Side-chain swaps in a nanobody designed against an archaeal diphosphokinase

The target is 2-amino-4-hydroxy-6-hydroxymethyldihydropteridine diphosphokinase from Archaea.

Target sequence: MSVVYLGLGSNIGDKEGFITQALCLLSEKCEVKKQSHFYRTEPVGTLQQDWFLNCAIEAETSLDPKDLLTFIQSVERTLGRVKTEKNGPRIIDIDILLYGNEIVQTKNLIIPHPLLQDRLFVLQPMMDLNPALIHPVLKKSIQVLYKKVPKDKKVLLYK

Starting nanobody, numbered sequentially like the target: QWQLVESGGGLVQAGGSLRLSCTASGFSVSDNATGWYRQTAGNEREWVAIIIPNGQTVYADSVKGRFTISRDNAKNTVYLQMNSLKPEDTAVYYCAADVLEDGEWIDYWGQGTPVTVSS

Predicted starting complex, target first:
Amino acid sequence: MSVVYLGLGSNIGDKEGFITQALCLLSEKCEVKKQSHFYRTEPVGTLQQDWFLNCAIEAETSLDPKDLLTFIQSVERTLGRVKTEKNGPRIIDIDILLYGNEIVQTKNLIIPHPLLQDRLFVLQPMMDLNPALIHPVLKKSIQVLYKKVPKDKKVLLYK
Amino acid sequence: QWQLVESGGGLVQAGGSLRLSCTASGFSVSDNATGWYRQTAGNEREWVAIIIPNGQTVYADSVKGRFTISRDNAKNTVYLQMNSLKPEDTAVYYCAADVLEDGEWIDYWGQGTPVTVSS
Repeated sequence: MSVVYLGLGSNIGDKEGFITQALCLLSEKCEVKKQSHFYRTEPVGTLQQDWFLNCAIEAETSLDPKDLLTFIQSVERTLGRVKTEKNGPRIIDIDILLYGNEIVQTKNLIIPHPLLQDRLFVLQPMMDLNPALIHPVLKKSIQVLYKKVPKDKKVLLYK
Repeated sequence: QWQLVESGGGLVQAGGSLRLSCTASGFSVSDNATGWYRQTAGNEREWVAIIIPNGQTVYADSVKGRFTISRDNAKNTVYLQMNSLKPEDTAVYYCAADVLEDGEWIDYWGQGTPVTVSS
């Protein structure tokens, strides 16, 4: 069993419902140990999008990183992932943030998530889960990364 | 291979109705989010309506209450019922789906069906 951290987001429709459905499906192969609060988050980048609802989880799984990615993609397909247009609805996005202390760099999978340290909407939920967790590449805790991340995009407690 | 074929476009007067159809081959509309997009002259393509595998639907604000997306799994077909049409709905309407193949997300688009709403 490996400890993993997953980020979840949705920006249209019943956002909390989509995330809750995703967590239910994820529980088939992942034992959820902790769930962060939900946050309403301002979209990053220059695209015009609705605000997101985001959370993160700490879970345990026996799937290796490649099989975990395959499983996550099947959950996303079931819930109706849409990325055909930049301004289209983001019904559900699920990201692998960390997989224990492993470093994976393949064509289709990069762990730790390459933008984890740059995104307040990721680091705020991670503070709920494990502020002392050490990033295996940067050798800094989530708390240290949280203090350094730009705060110009809003991340507001939802539940 | 993978194909999406739209039909049902045409000329209609304001206040009228049209029903667009999109038939998929090579993948199942019951397993993949499938939806309608439109493009007006000189503008970027915009999403209109999406139906997801569990049957839930989402709509752009500009069409809520007037348009209904549905599907017939036996015919592998997605429909867009367009009611109370306005001249602003004049566009080329496209069907599209995101399909997961061998660990990659691939987007498929139909050729488009023109809709003209006259006053």

All structures and binding outcomes described here are computed predictions, not measurements.

Round 1. In the nanobody's CDR3 loop, D107 only grazes the target's T84. What does the swap D107M do?

Prediction: The modelled interaction gets stronger, and this variant becomes the baseline, the design on which the next swap is made and judged. M107 packs against T84, probably because its flexible, nonpolar chain suits the threonine methyl group better than a carboxylate does. Elsewhere on the binder, W109 loses its contact with T84, E44 gains a hydrogen bond to target N87, and I50 meets target P89.

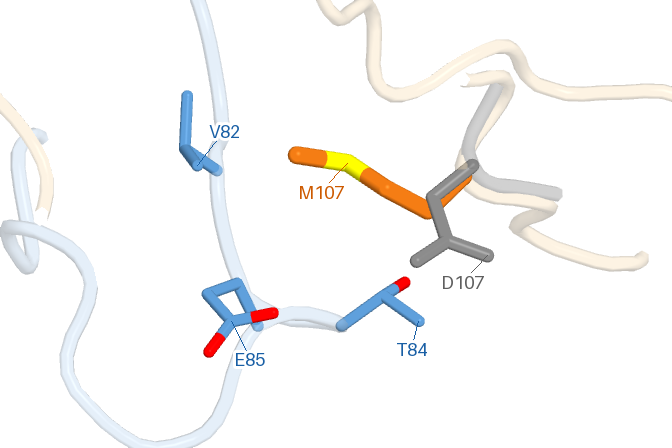
D107M beside target V82, T84 and E85, with the old side chain in gray, the new one in orange and target residues in blue. Only one of the repeated predictions is pictured each time, with dashes for its possible hydrogen bonds; the text follows the consensus of the predictions, so the two can differ.

Round 2. Binder L100, in CDR3, rests against Q73 on a target helix. How does L100T fare?

Prediction: It is strongly disfavored by the calculation, which finds no reliable arrangement of the two proteins. Threonine is shorter and more polar, and may fail to cover Q73 as leucine does. The baseline keeps L100.

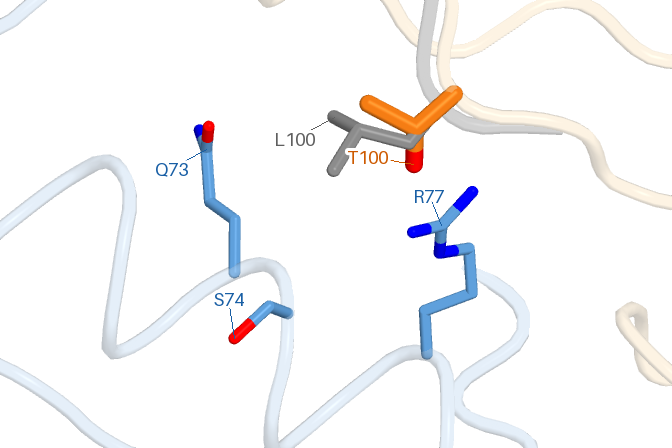
L100T with target Q73, S74 and R77.

Round 3. N54 in the binder's CDR2 forms a hydrogen bond with the target's Q21. What follows from N54I?

Prediction: Computed binding is about the same, so N54 stays. Isoleucine gives up the hydrogen bond and only brushes target Q21, T78 and L79, while binder E104 gains a salt bridge to target K107. Either the lost bond matters little or the new pairing offsets it.

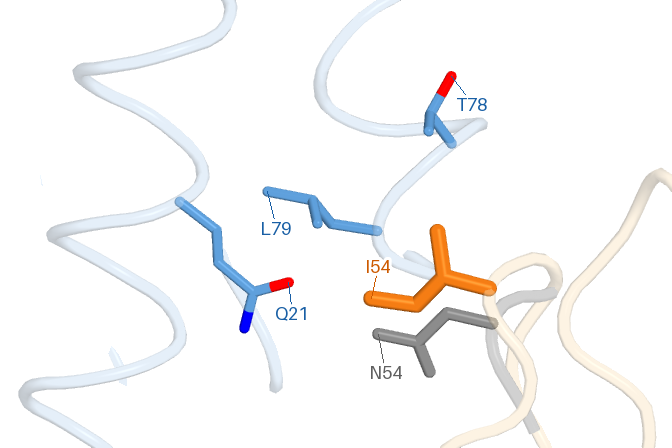
N54I near target Q21, T78 and L79.

Round 4. Binder I52, also in CDR2, packs against target F18, L79 and G80. What is the effect of I52F?

Prediction: The modelled interaction gets much weaker, and the baseline stands. The nanobody cannot be placed with confidence, perhaps because a rigid aromatic ring does not fit the space that isoleucine occupies.

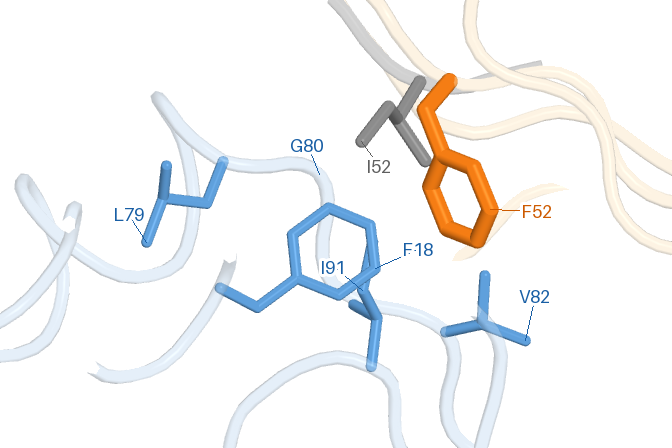
I52F among target F18, L79, G80, V82 and I91.

Round 5. The neighboring binder residue, P53, lies against the target's helical T78. How does P53W compare with the baseline?

Prediction: This swap is predicted to impair binding severely, leaving no dependable model of the complex. Tryptophan adds considerable bulk and removes proline's backbone constraint, and either change could disturb CDR2. P53 is retained.

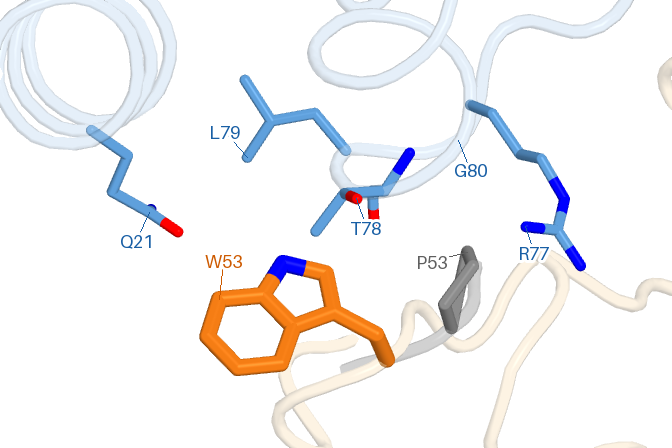
P53W with target Q21, R77, T78, L79 and G80.

Round 6. I50 in the binder's CDR2 contacts P89 in a target loop. What happens with I50Q?

Prediction: The calculation heavily disfavors it and gives no trustworthy binding geometry. A likely reason is that a polar amide loses contact with water and gains little from the nonpolar proline ring. The swap is dropped.

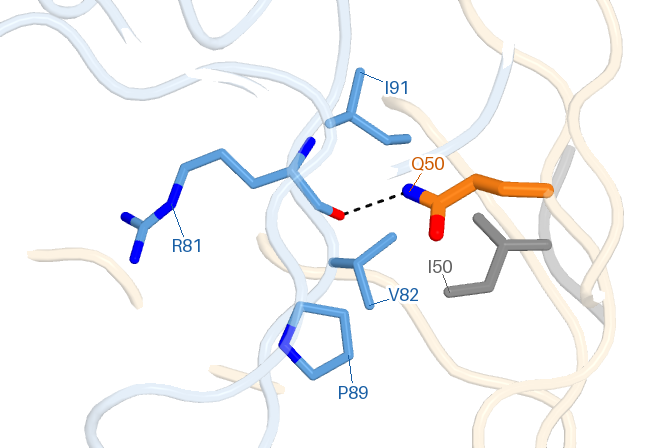
I50Q beside target R81, V82, P89 and I91.

Round 7. Binder I52 still sits against target F18, L79 and G80. What does I52M do there?

Prediction: The modelled interaction is essentially unchanged, and isoleucine remains in the baseline. Methionine keeps the same partners and also reaches target I91. Its flexibility may let it fit where phenylalanine apparently cannot, although the added contact brings no clear advantage.

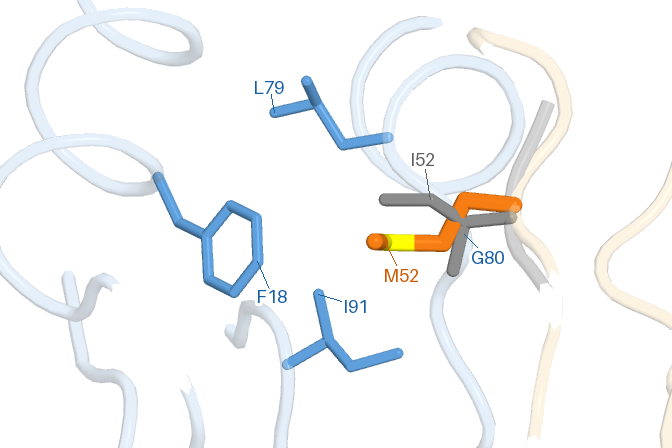
I52M with target F18, L79, G80 and I91.

Round 8. In the binder's CDR1, N32 makes only glancing contact with the target's R77. How does N32Y turn out?

Prediction: N32Y is predicted to improve binding and joins D107M in the baseline. The tyrosine packs against R77, plausibly because its broad ring offers more surface to the long arginine side chain. The backbone of binder D31 also gains a hydrogen bond to R77, and binder E104 forms a salt bridge with target K107. That bridge appears in round 3 without a net benefit, so the contacts around R77 are the likelier explanation.

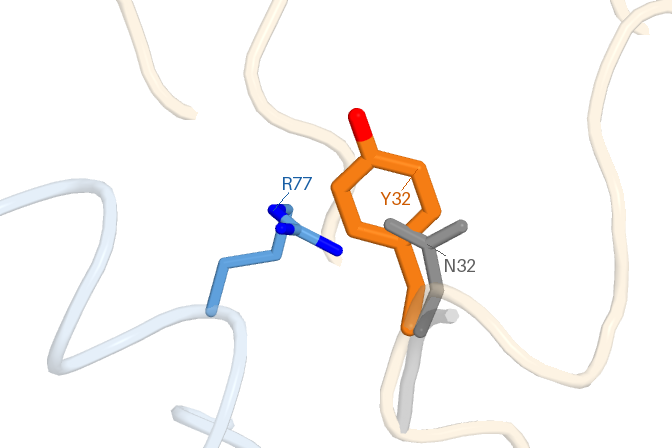
N32Y next to target R77.

Round 9. With Y32 in place, binder I52 continues to contact target F18, L79 and G80. What comes of I52N?

Prediction: The swap is favored by the calculation and is carried forward. N52 packs against L79 and hydrogen bonds to its backbone, while binder V58 picks up contact with target F18. Since methionine is neutral here and phenylalanine is strongly disfavored, the site seems to reward a compact side chain that can satisfy a backbone polar group more than it rewards extra nonpolar surface.

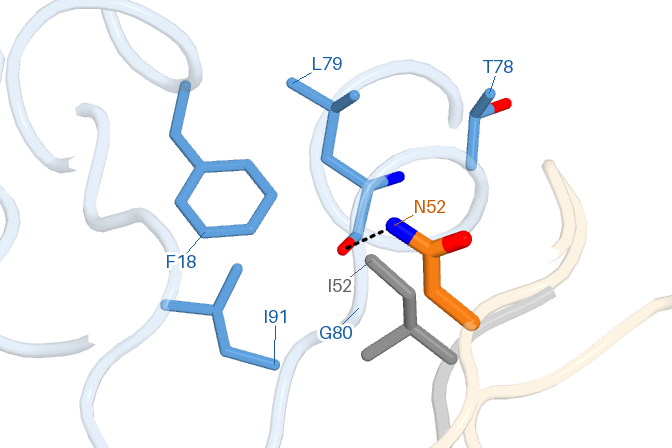
I52N among target F18, T78, L79, G80 and I91.

Round 10. Binder V58, in CDR2, now nestles against target I12, F18 and I91. What is expected of V58W?

Prediction: Modelled binding becomes far weaker, with no convincing placement of the nanobody. Tryptophan is chemically compatible with this nonpolar patch, but is probably too large for the available room. The baseline keeps valine.

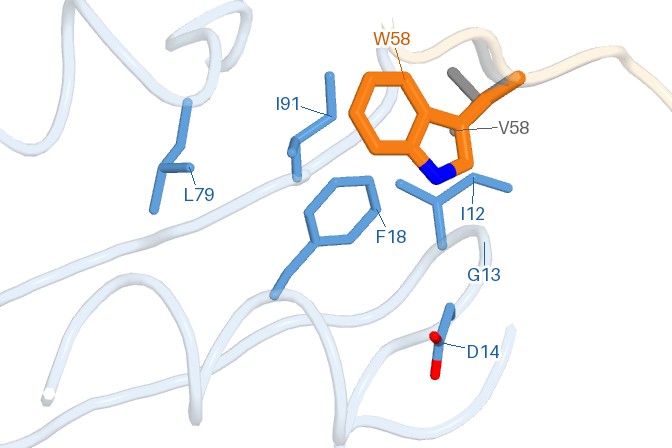
V58W laid onto the earlier design's pose, with target I12, G13, D14, F18, L79 and I91.

Round 11. Binder L100 still leans on the target's Q73. How does the design respond to L100R?

Prediction: A large loss of binding is predicted, and the bound arrangement is too uncertain to interpret, so L100 stays. Arginine has ample length but brings a charge that may be costly to bury. Together with L100T, this suggests that leucine's nonpolar shape matters, even against a polar partner.

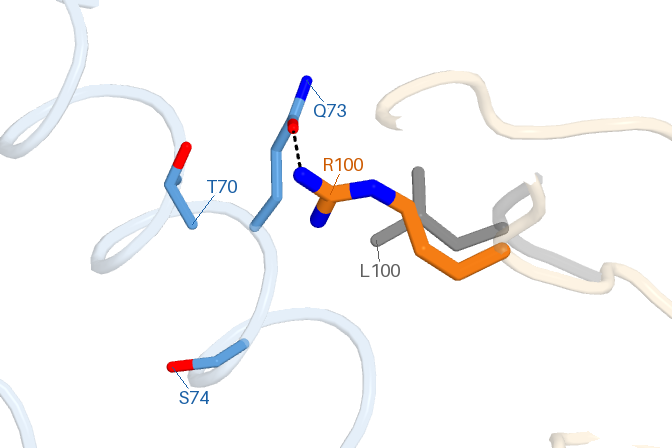
L100R near target T70, Q73 and S74.

Round 12. D98 in the binder's CDR3 forms a salt bridge with target R81, packs against V82 and T84, and hydrogen bonds to T84. What does D98F do?

Prediction: It is sharply disfavored by the calculation and is set aside. No credible complex emerges. Phenylalanine can supply neither the charge pairing nor the side-chain hydrogen bond, and its ring may also crowd the target loop.

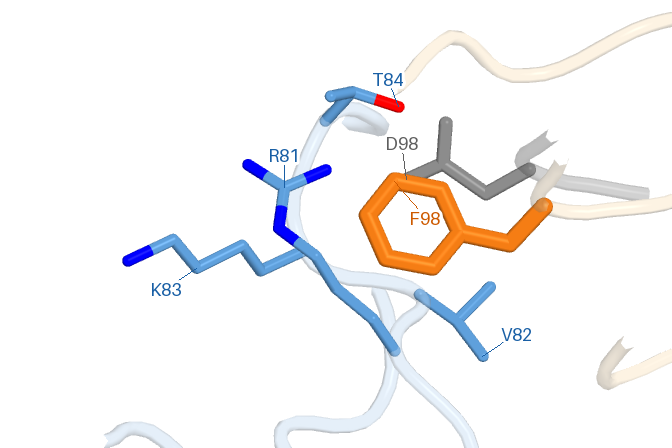
D98F overlaid on the earlier design's pose, beside target R81, V82, K83 and T84.

Round 13. Back in CDR2, binder V58 touches target I12, F18 and I91. What is the result of V58N?

Prediction: The modelled interaction weakens greatly, and the nanobody's position becomes uncertain. Asparagine is close to valine in size, so the likely problem is its polarity among nonpolar neighbors. The baseline is unchanged.

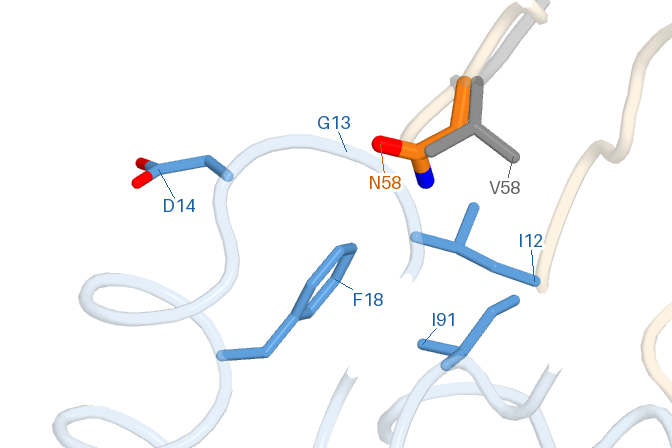
V58N with target I12, G13, D14, F18 and I91.

Round 14. At the same contact between binder V58 and target I12, F18 and I91, how does V58F fare?

Prediction: The calculation strongly disfavors this swap too, yielding no reliable contacts to inspect, and V58 is kept. Phenylalanine preserves nonpolar character but adds bulk. Read alongside tryptophan and asparagine, it suggests that this position needs to be both small and hydrophobic.

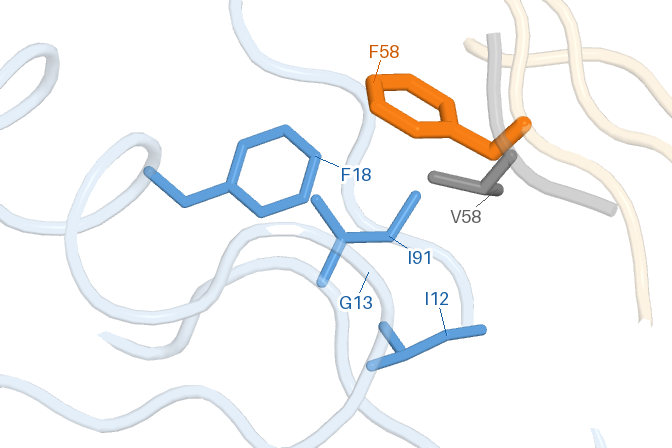
V58F beside target I12, G13, F18 and I91.

Round 15. W105 in the binder's CDR3 lies across target Q73, E76 and R77 in a helix and R81 in the following loop. What happens with W105K?

Prediction: Binding is predicted to be badly impaired, with no well-defined complex, so the baseline retains W105. Lysine could in principle pair with E76, but it lacks the broad ring surface and would bring positive charge near the arginines. Either drawback could account for the result.

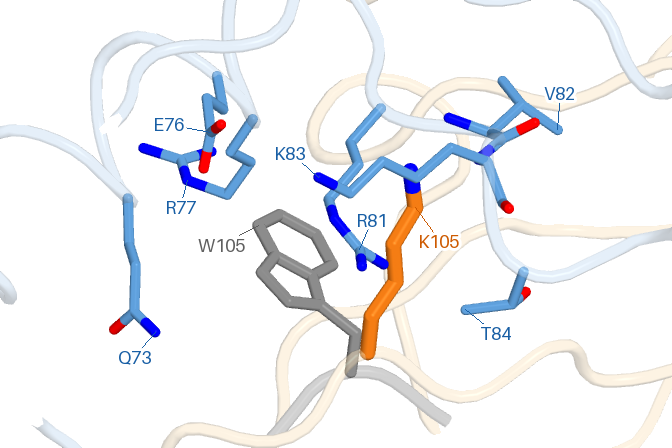
W105K placed on the earlier design's pose, with target Q73, E76, R77 and R81 through T84.

Round 16. Binder D98 has its salt bridge to target R81, its packing against V82 and T84, and its hydrogen bond to T84. What is the effect of D98G?

Prediction: The modelled interaction gets much weaker, no dependable bound structure is found, and D98 stays. Glycine cannot crowd the target, so its shared outcome with phenylalanine points to the loss of aspartate's own interactions. Added flexibility in CDR3 may contribute as well.

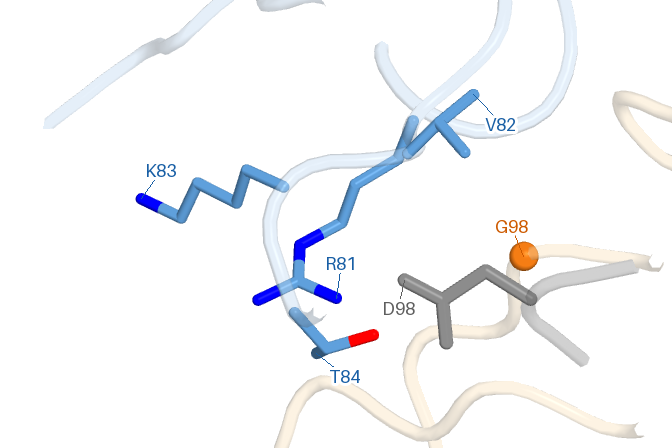
D98G superimposed on the earlier design's pose, near target R81, V82, K83 and T84.

The best design overall is the baseline from round 9, carrying D107M, N32Y and I52N. It is predicted to bind far better than the starting nanobody, with moderate confidence in the modelled interface. M107 is not among its main contacts, so the final structure does not explain what that residue still contributes.

Final sequence: QWQLVESGGGLVQAGGSLRLSCTASGFSVSDYATGWYRQTAGNEREWVAIINPNGQTVYADSVKGRFTISRDNAKNTVYLQMNSLKPEDTAVYYCAADVLEDGEWIMYWGQGTPVTVSS

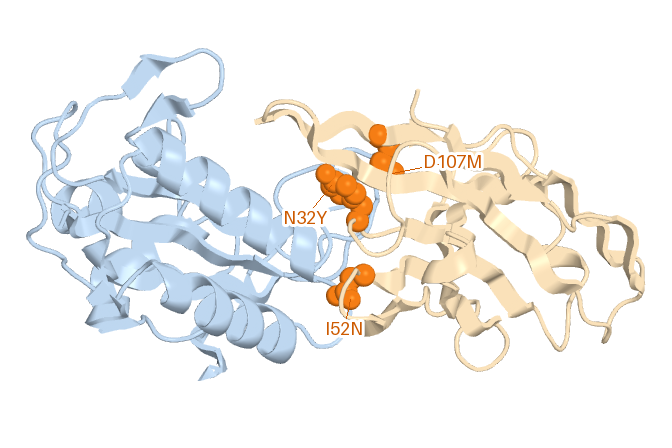
The whole final complex, with the target in pale blue, the binder in pale orange and side chains that differ from the start as orange spheres.

Along the target helix that includes Q73 and R77, the predictions favor nonpolar and aromatic cover from the binder: leucine at 100, tryptophan at 105 and tyrosine at 32, with proline at 53 against target T78. Binder D31 adds a salt bridge to R77 in the final model, though no swap tests it.

Polar side chains are favored where they have a specific partner, as binder N52 does in the target's L79 backbone and binder D98 does in target R81 and T84. Against the target's nonpolar I12, F18, P89 and I91, the calculations prefer branched aliphatic residues, isoleucine at binder position 50 and valine at 58. Position 54 appears more forgiving.

The predictions argue against bulky rings at binder positions 52, 53 and 58, against polar or charged replacements at 50, 58, 100 and 105, and against removing the aspartate at 98.